# Replacing residues in a nanobody against a YhbY family protein

A phenylalanine on a loop is the only aromatic residue of the site considered here, which otherwise mixes charged, polar and aliphatic side chains. The target is a YhbY family RNA-binding protein from Spirochaetota, and the binder is a nanobody. None of these binders has been made or assayed; structures and outcomes alike are predictions.

Target: MDLTSTQRSFLTKLAHEVQPVVMLGKAGLTDQVIAALSQALEDHELVKMRFQGFKDEKRALAITAGERSSAVLVRLLGNNAVYFRVSSDPDKRKIRLPRG

Starting binder: QWQLVESGGGLVQAGGSLRLSCTASGRISSFALMGWYRQTAGNEREWVAYIIKSGIKNYADSVKGRFTISRDNAKNTVYLQMNSLKPEDTAVYYCAAIGASSSSSDGSDAFFSWGQGTPVTVSS

The two are predicted to dock like this:
């Protein structure tokens, strides 16, 4: 799933109000972390994952977490990675992406 | 700009071992992450293991204790030692890597590079 620059900007602005609900500790991207990220995306569609460590590897881990959770990495801001995934439950779909 | 070449796949009996290799070639000096995925017929690719530049490793629960990932930085090569193989491990194994050169904050300049895959068959 690719986002347009307009959609990416829209999500980035919304993400300013989002609190991180998934933490990535020094054990890395365990199955438990990915399951937590995937559940949060199903519930909220726009989710922050906070890095509690790592330096040069944050971008590669952020990209990998997106691949493993089938989510779009919207932005990496310091120690937070922002992800978007449309919920499979129509009742939980709350985010409408702008056109174009 | 770079290519990933897997080798070491083949046919092995259950309980046996194989060692997969993945070598990166081209204009790259380092990887931030290298790893392995696998795909069975009719299914999505599943993650198996990764190693990051600092040496931290993670494994899928289904292979933990049986598979070991390692890296030879001088050869730009990552290895997957697969022990105690089960028929359920039968798949095409793909090497993946993410280079350290990406600087984009939105992730658009960074992506996986994938190999062509090396088939592994574990007979019962």
């Amino acid at each position: 799933m690719d986002l347009t620059s307009t959609q990416r900007s829209f999500l980035t602005k919304l993400a300013h109000e989002v609190q991180p609900v998934v933490m990535l500790g020094k054990a890395g991207l365990t199955d438990q972390v990915i399951a937590a990220l995937s559940q949060a995306l199903e519930d909220h569609e726009l989710v922050k994952m906070r890095f509690q460590g790592f330096k040069d590897e944050k971008r590669a881990l952020a990209i990998t977490a997106g691949e493993r959770s089938s989510a779009v990495l919207v932005r990496l801001l310091g120690n937070n990675a922002v992800y978007f995934r449309v919920s499979s439950d129509p009742d939980k779909r709350k985010i409408r992406l702008p056109r174009g | 700009q770079w290519q990933l070449v897997e080798s070491g796949g083949g046919l092995v009996q259950a309980g046996g071992s194989l060692r997969l290799s993945c070598t990166a070639s081209g204009r790259i000096s380092s990887f931030a992450l290298m790893g392995w995925y696998r795909q069975t017929a009719g299914n999505e690719r599943e993650w198996v293991a990764y190693i990051i530049k600092s040496g931290i490793k993670n494994y899928a629960d289904s292979v933990k204790g049986r598979f070991t990932i390692s890296r030879d930085n001088a050869k730009n090569t990552v290895y997957l030692q697969m022990n105690s193989l089960k028929p359920e491990d039968t798949a095409v194994y793909y090497c993946a890597a993410i280079g350290a050169s990406s600087s984009s904050s939105d992730g658009s300049d960074a992506f996986f590079s994938w190999g062509q895959g090396t088939p592994v068959t574990v007979s019962s």

Numbering runs sequentially along each chain rather than by an antibody scheme. Replaced residues always belong to the binder, and each design is compared with the baseline, the best design so far.

## 1. I52L

Ile52 in CDR2 rests against target Phe54, Glu57 and Leu61. Can the I52L variant out-bind the starting design?

Yes, by a large predicted margin, and it becomes the baseline. Leu52 meets the same residues. Binder Ala110 gains target Arg59, while binder Ile56 loosens from target Phe54 and binder Asn58 loses its hydrogen bond to target Leu29. These contacts hardly explain the gain; leucine, branching farther from the backbone, may simply fit better.

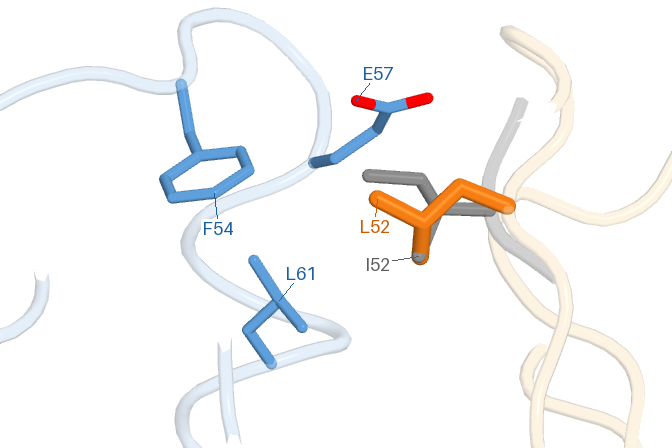
I52L beside target Phe54, Glu57 and Leu61, with the old side chain gray, the new one orange and target residues blue. Here and below, any dashes link polar atoms that lie close in one sampled model; a bond that most other predictions lack is treated as absent in the text.

## 2. N58M+S108D

Asn58 in CDR2 hydrogen-bonds to the backbone of target Ala27, and Ser108 in CDR3 grazes target Arg59. What does N58M+S108D do to affinity?

It lowers predicted affinity sharply, and no reliable complex emerges. Methionine cannot reproduce the amide's hydrogen bond, a plausible cause, although Asp108 may share the blame.

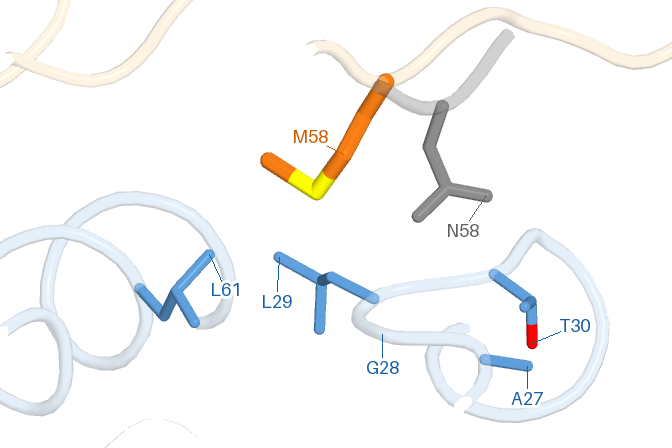
N58M with target Ala27, Gly28, Leu29, Thr30 and Leu61.

## 3. L52D

Leu52 lies against target Phe54, Glu57 and Leu61. How does L52D change affinity?

It is expected to lower it greatly, with no dependable placement of the binder. Aspartate probably suffers both from nonpolar surroundings and from repulsion by target Glu57.

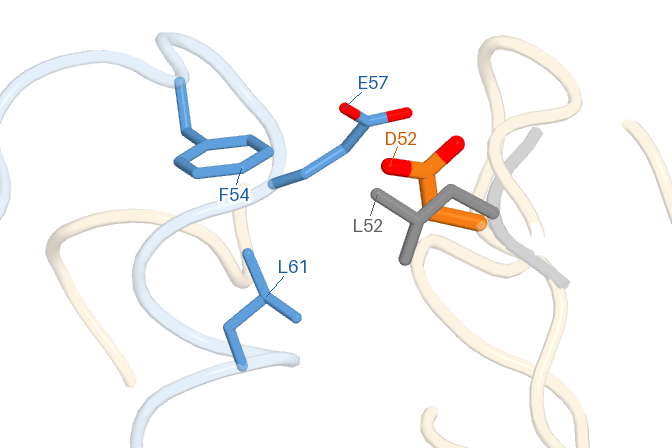
L52D laid onto the earlier design's pose, with target Phe54, Glu57 and Leu61.

## 4. I56R+S104V

Ile56 in CDR2 only brushes target Phe54, and Ser104 in CDR3 has no lasting contact. In which direction does I56R+S104V push binding?

Upward, in the prediction, and both replacements join the baseline. Arg56 lies against target Phe54 and forms a salt bridge with target Glu57, while Val104 skims target Arg59. Binder Leu52 and Ala110 lose their packing against target Phe54 and Arg59, respectively. Arginine's long, positively tipped chain seems suited to a ring beside an acid, but this pair cannot apportion credit.

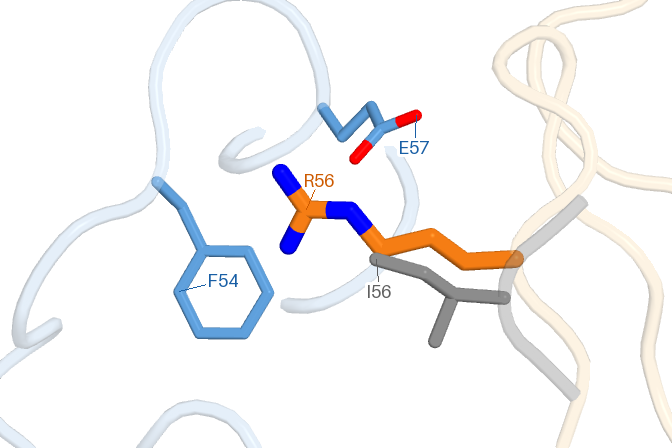
I56R with target Phe54 and Glu57.

## 5. Y50T+G107H

Tyr50 in CDR2 hydrogen-bonds to the backbone of target Leu29 and nestles against target Leu29 and Leu61. Gly107 in CDR3 grazes target Arg8 and Leu73. Does Y50T+G107H reduce affinity?

Yes, computed affinity falls steeply. Thr50 holds no steady contact and His107 just reaches target Arg75, though binder Asn58 gains target Gly28. Threonine is probably too short to do tyrosine's work, but its effect is not isolated.

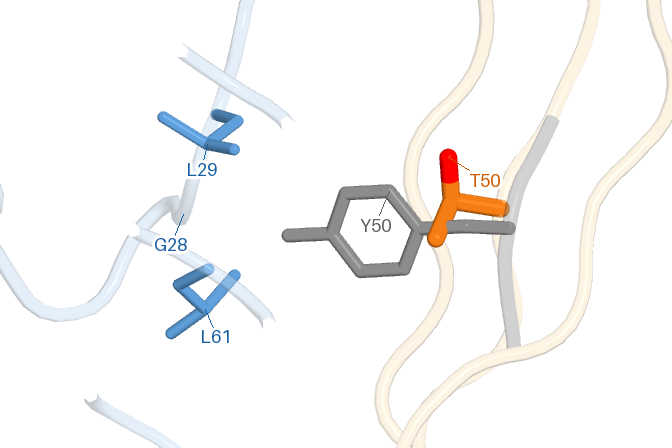
Y50T with target Gly28, Leu29 and Leu61.

## 6. R56M

Arg56 leans on target Phe54 and pairs with target Glu57. What verdict does R56M earn?

Unfavorable; predicted binding goes down. Met56 keeps the packing but loses the salt bridge, suggesting that the charge adds something beyond a long side chain.

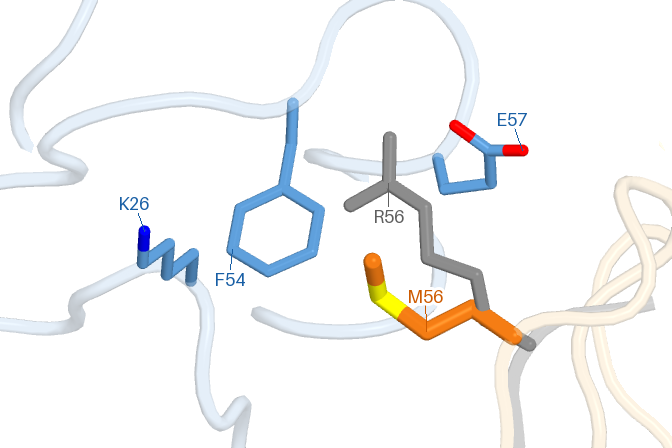
R56M with target Lys26, Phe54 and Glu57.

## 7. I98V

Ile98 in CDR3 sits against target Ala60 and Ile63. Can the I98V variant out-bind the baseline?

Yes, it is predicted to, and Val98 is carried forward. It keeps both partners, and binder Tyr37 gains target Arg68, although binder Arg56 loses its salt bridge. The smaller side chain may let the framework settle closer to the target helix.

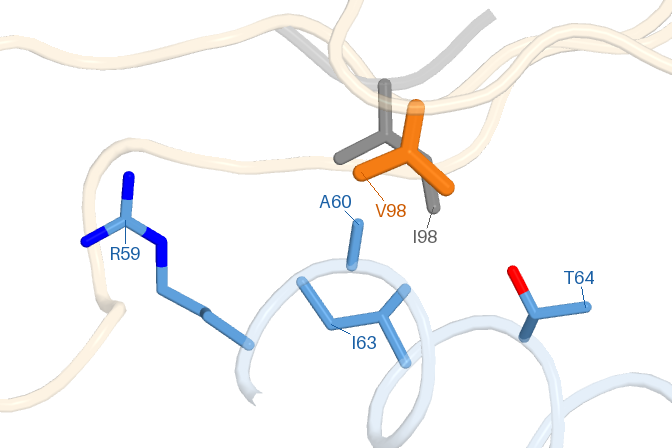
I98V with target Arg59, Ala60, Ile63 and Thr64.

## 8. V98M+G107W

Val98 touches target Ala60 and Ile63, while Gly107 now skims target Arg59. What does V98M+G107W do to affinity?

It lowers modelled affinity greatly. Met98 keeps the same partners, Trp107 reaches target Leu73, Arg75 and Leu76, and the backbone of binder Ser54 bonds to target Glu57. However, binder Leu33 and Tyr37 lose target Thr64 and Arg68, respectively. Bulk at either position may lever the binder off the helix despite the added contacts.

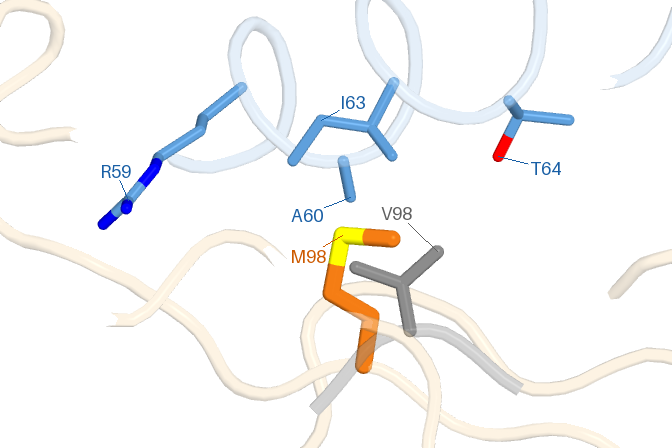
V98M with target Arg59, Ala60, Ile63 and Thr64.

## 9. S54Y+N58P

In CDR2, Ser54 hydrogen-bonds to target Glu57, and Asn58 to the backbone of target Ala27. How does S54Y+N58P change affinity?

A large drop is predicted, with no trustworthy bound arrangement. Proline cannot donate a hydrogen bond and may distort the strand, while tyrosine may be too large for serine's place. Either could be responsible.

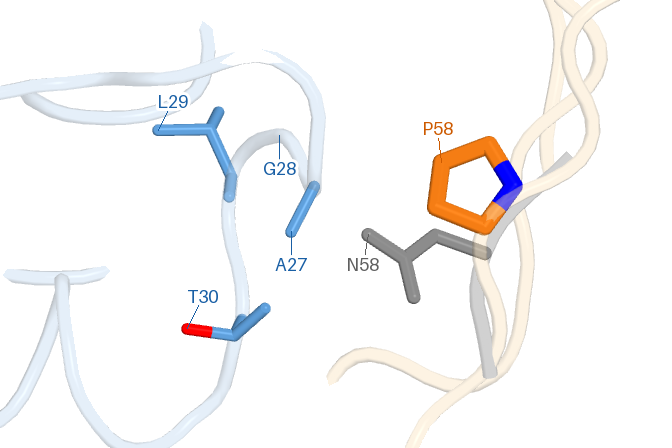
N58P with target Ala27, Gly28, Leu29 and Thr30.

## 10. A32H+L33E

In CDR1, Ala32 grazes target Ala60, and Leu33 rests on target Ala60 and Thr64. In which direction does A32H+L33E push binding?

Far downward, according to the prediction, which finds no convincing complex. Burying glutamate against this uncharged patch is probably costly, and histidine may add crowding.

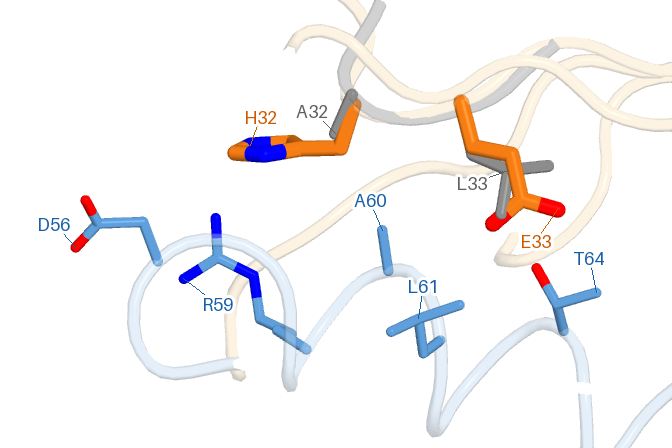
A32H+L33E laid onto the earlier design's pose, with target Asp56, Arg59, Ala60, Leu61 and Thr64.

## 11. Y50T+S101R

Tyr50 bonds to the backbone of target Leu29 and covers target Leu29 and Leu61; Ser101 in CDR3 has no regular partner. Does Y50T+S101R reduce affinity?

Yes, the expected loss is large. Thr50 merely brushes target Thr64, and Arg101 target Arg59. Y50T fares badly here and in design 5 with different companions, which points to the missing tyrosine.

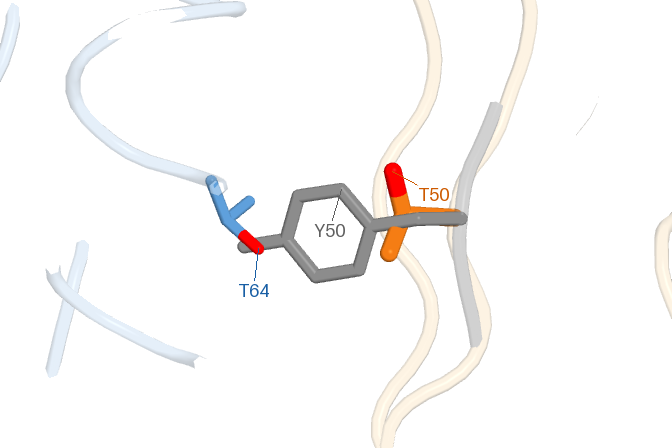
Y50T with target Thr64, the old binder laid onto the new pose.

## 12. A32D

Ala32 makes only glancing contact with target Ala60. What verdict would you give A32D?

Neutral; predicted binding is about flat, and the baseline keeps alanine. Asp32 makes the same faint contact, and binder Arg56 regains its salt bridge to target Glu57. Position 32 seems peripheral enough to accept a charge, which hints that L33E matters more in design 10.

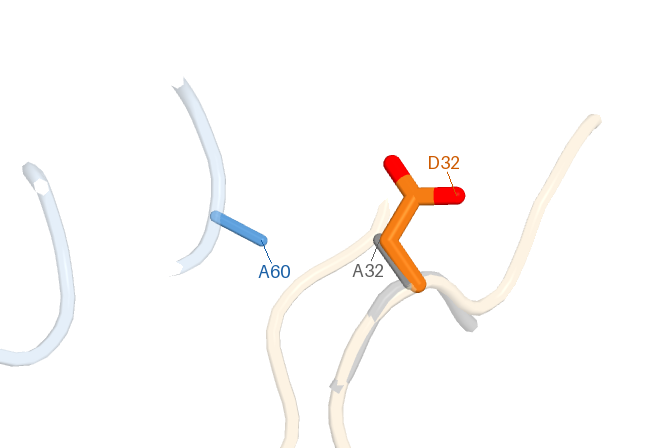
A32D with target Ala60.

## 13. V98F+S101Q

Val98 fits against target Ala60 and Ile63, while Ser101 has no stable contact. Can the V98F+S101Q variant out-bind the baseline?

No, it is predicted to fall far short. Phe98 adds target Arg59, and Gln101 stays unengaged. Binder Leu33 and Phe112 lose target Thr64, and binder Tyr37 loses target Arg68. The resemblance to design 8 suggests that bulk at position 98 props the interface open, though neither design isolates it.

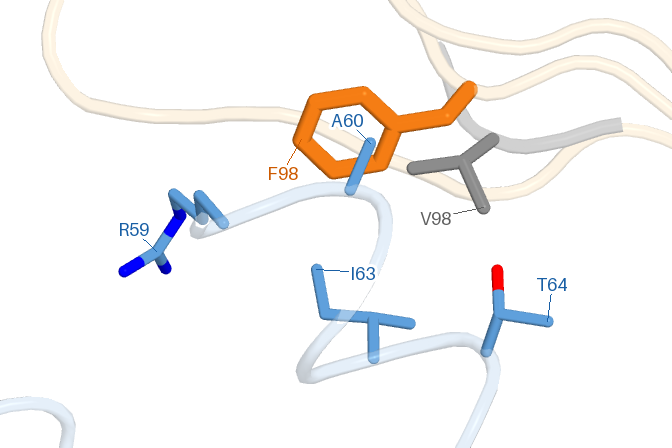
V98F with target Arg59, Ala60, Ile63 and Thr64.

## 14. S29V+G99P

Neither Ser29 in CDR1 nor Gly99 in CDR3 touches the target consistently. How does S29V+G99P change affinity?

It raises predicted affinity, and both replacements enter the baseline. Val29 remains without a partner, the Pro99 backbone hydrogen-bonds to target Arg59, and binder Arg56 recovers its salt bridge to target Glu57. Proline may stiffen CDR3 in a useful shape, but an indirect contribution from valine remains possible.

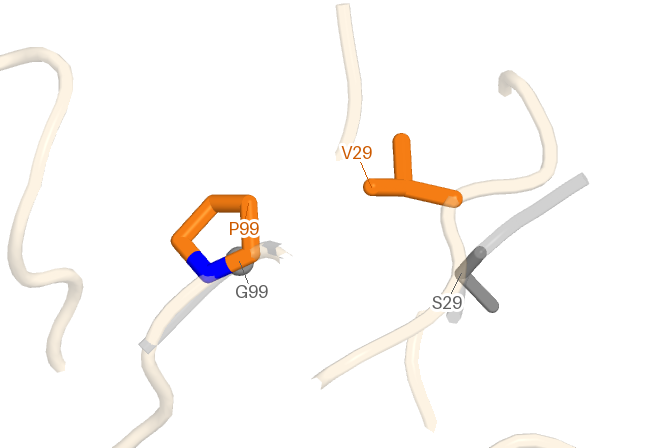
S29V+G99P, with no target residue close enough to be drawn.

## 15. Y50K

Tyr50 lies on target Leu29 and Leu61 and hydrogen-bonds to the former's backbone. In which direction does Y50K push binding?

Steeply downward in the computation, leaving no credible bound position. This lone replacement supports the importance of tyrosine: lysine lacks the broad ring and probably puts a charge among the target's leucines.

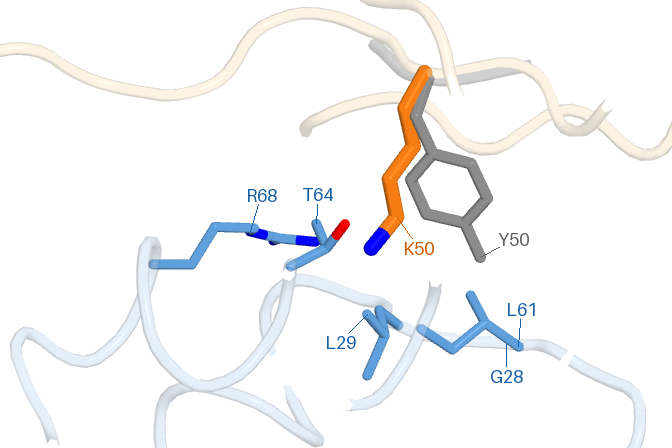
Y50K laid onto the earlier design's pose, with target Gly28, Leu29, Leu61, Thr64 and Arg68.

## 16. F111Y+F112M

In CDR3, Phe111 presses on target Arg59 and Ile63, and Phe112 on target Ile63 and Glu67. Does F111Y+F112M reduce affinity?

No, predicted affinity stays about the same, and the baseline stands. Tyr111 only grazes target Ile63, and Met112 settles on target Thr64. Binder Tyr37 gains target Glu67, and binder Asp109 forms a salt bridge with target Arg59. These gains may offset the losses, which include binder Leu33's contact with target Thr64 and binder Pro99's hydrogen bond.

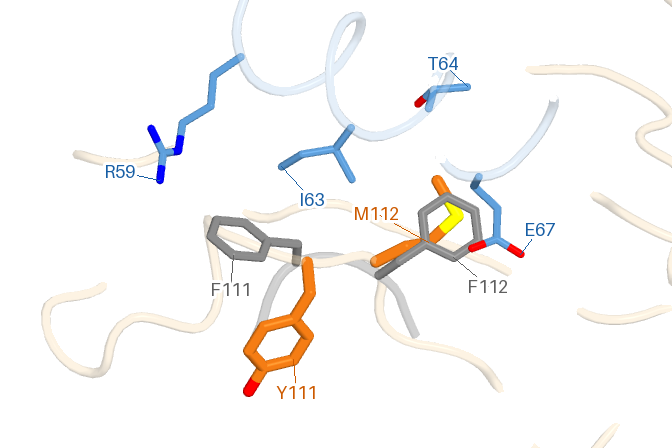
F111Y+F112M with target Arg59, Ile63, Thr64 and Glu67.

## What this target wants

The best design overall carries S29V+I52L+I56R+I98V+G99P+S104V and is predicted to bind far better than the start.

Final binder: QWQLVESGGGLVQAGGSLRLSCTASGRIVSFALMGWYRQTAGNEREWVAYILKSGRKNYADSVKGRFTISRDNAKNTVYLQMNSLKPEDTAVYYCAAVPASSSVSDGSDAFFSWGQGTPVTVSS

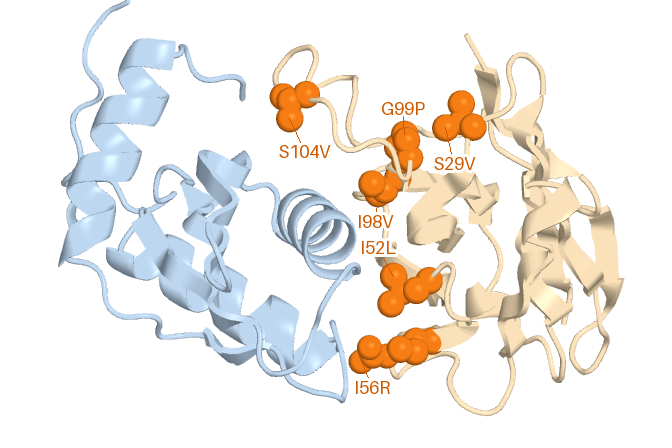
The final complex, target pale blue and binder pale orange, with side chains that differ from the start as orange spheres.

In CDR2, the predictions favor Tyr50 against target Leu29 and Leu61, a nonpolar Leu52, and a positive Arg56 beside target Phe54 and Glu57. Binder Ser54 and Asn58 supply hydrogen bonds that appear worth keeping, although they are replaced only in pairs of changes.

Along the target helix, the predictions favor a compact Val98 and a hydrophobic Leu33 on the binder, both over target Ala60, with Pro99 favored in company with Val29. The binder's framework aromatics Tyr37, Trp47 and Trp114 lie along target Glu67 and Arg68, while binder positions 32, 111 and 112 tolerate some change.

The predictions argue against losing the tyrosine at binder position 50, placing an acid at 52 or probably 33, and, by inference from paired replacements, giving up the amide at 58 or adding bulk at 98.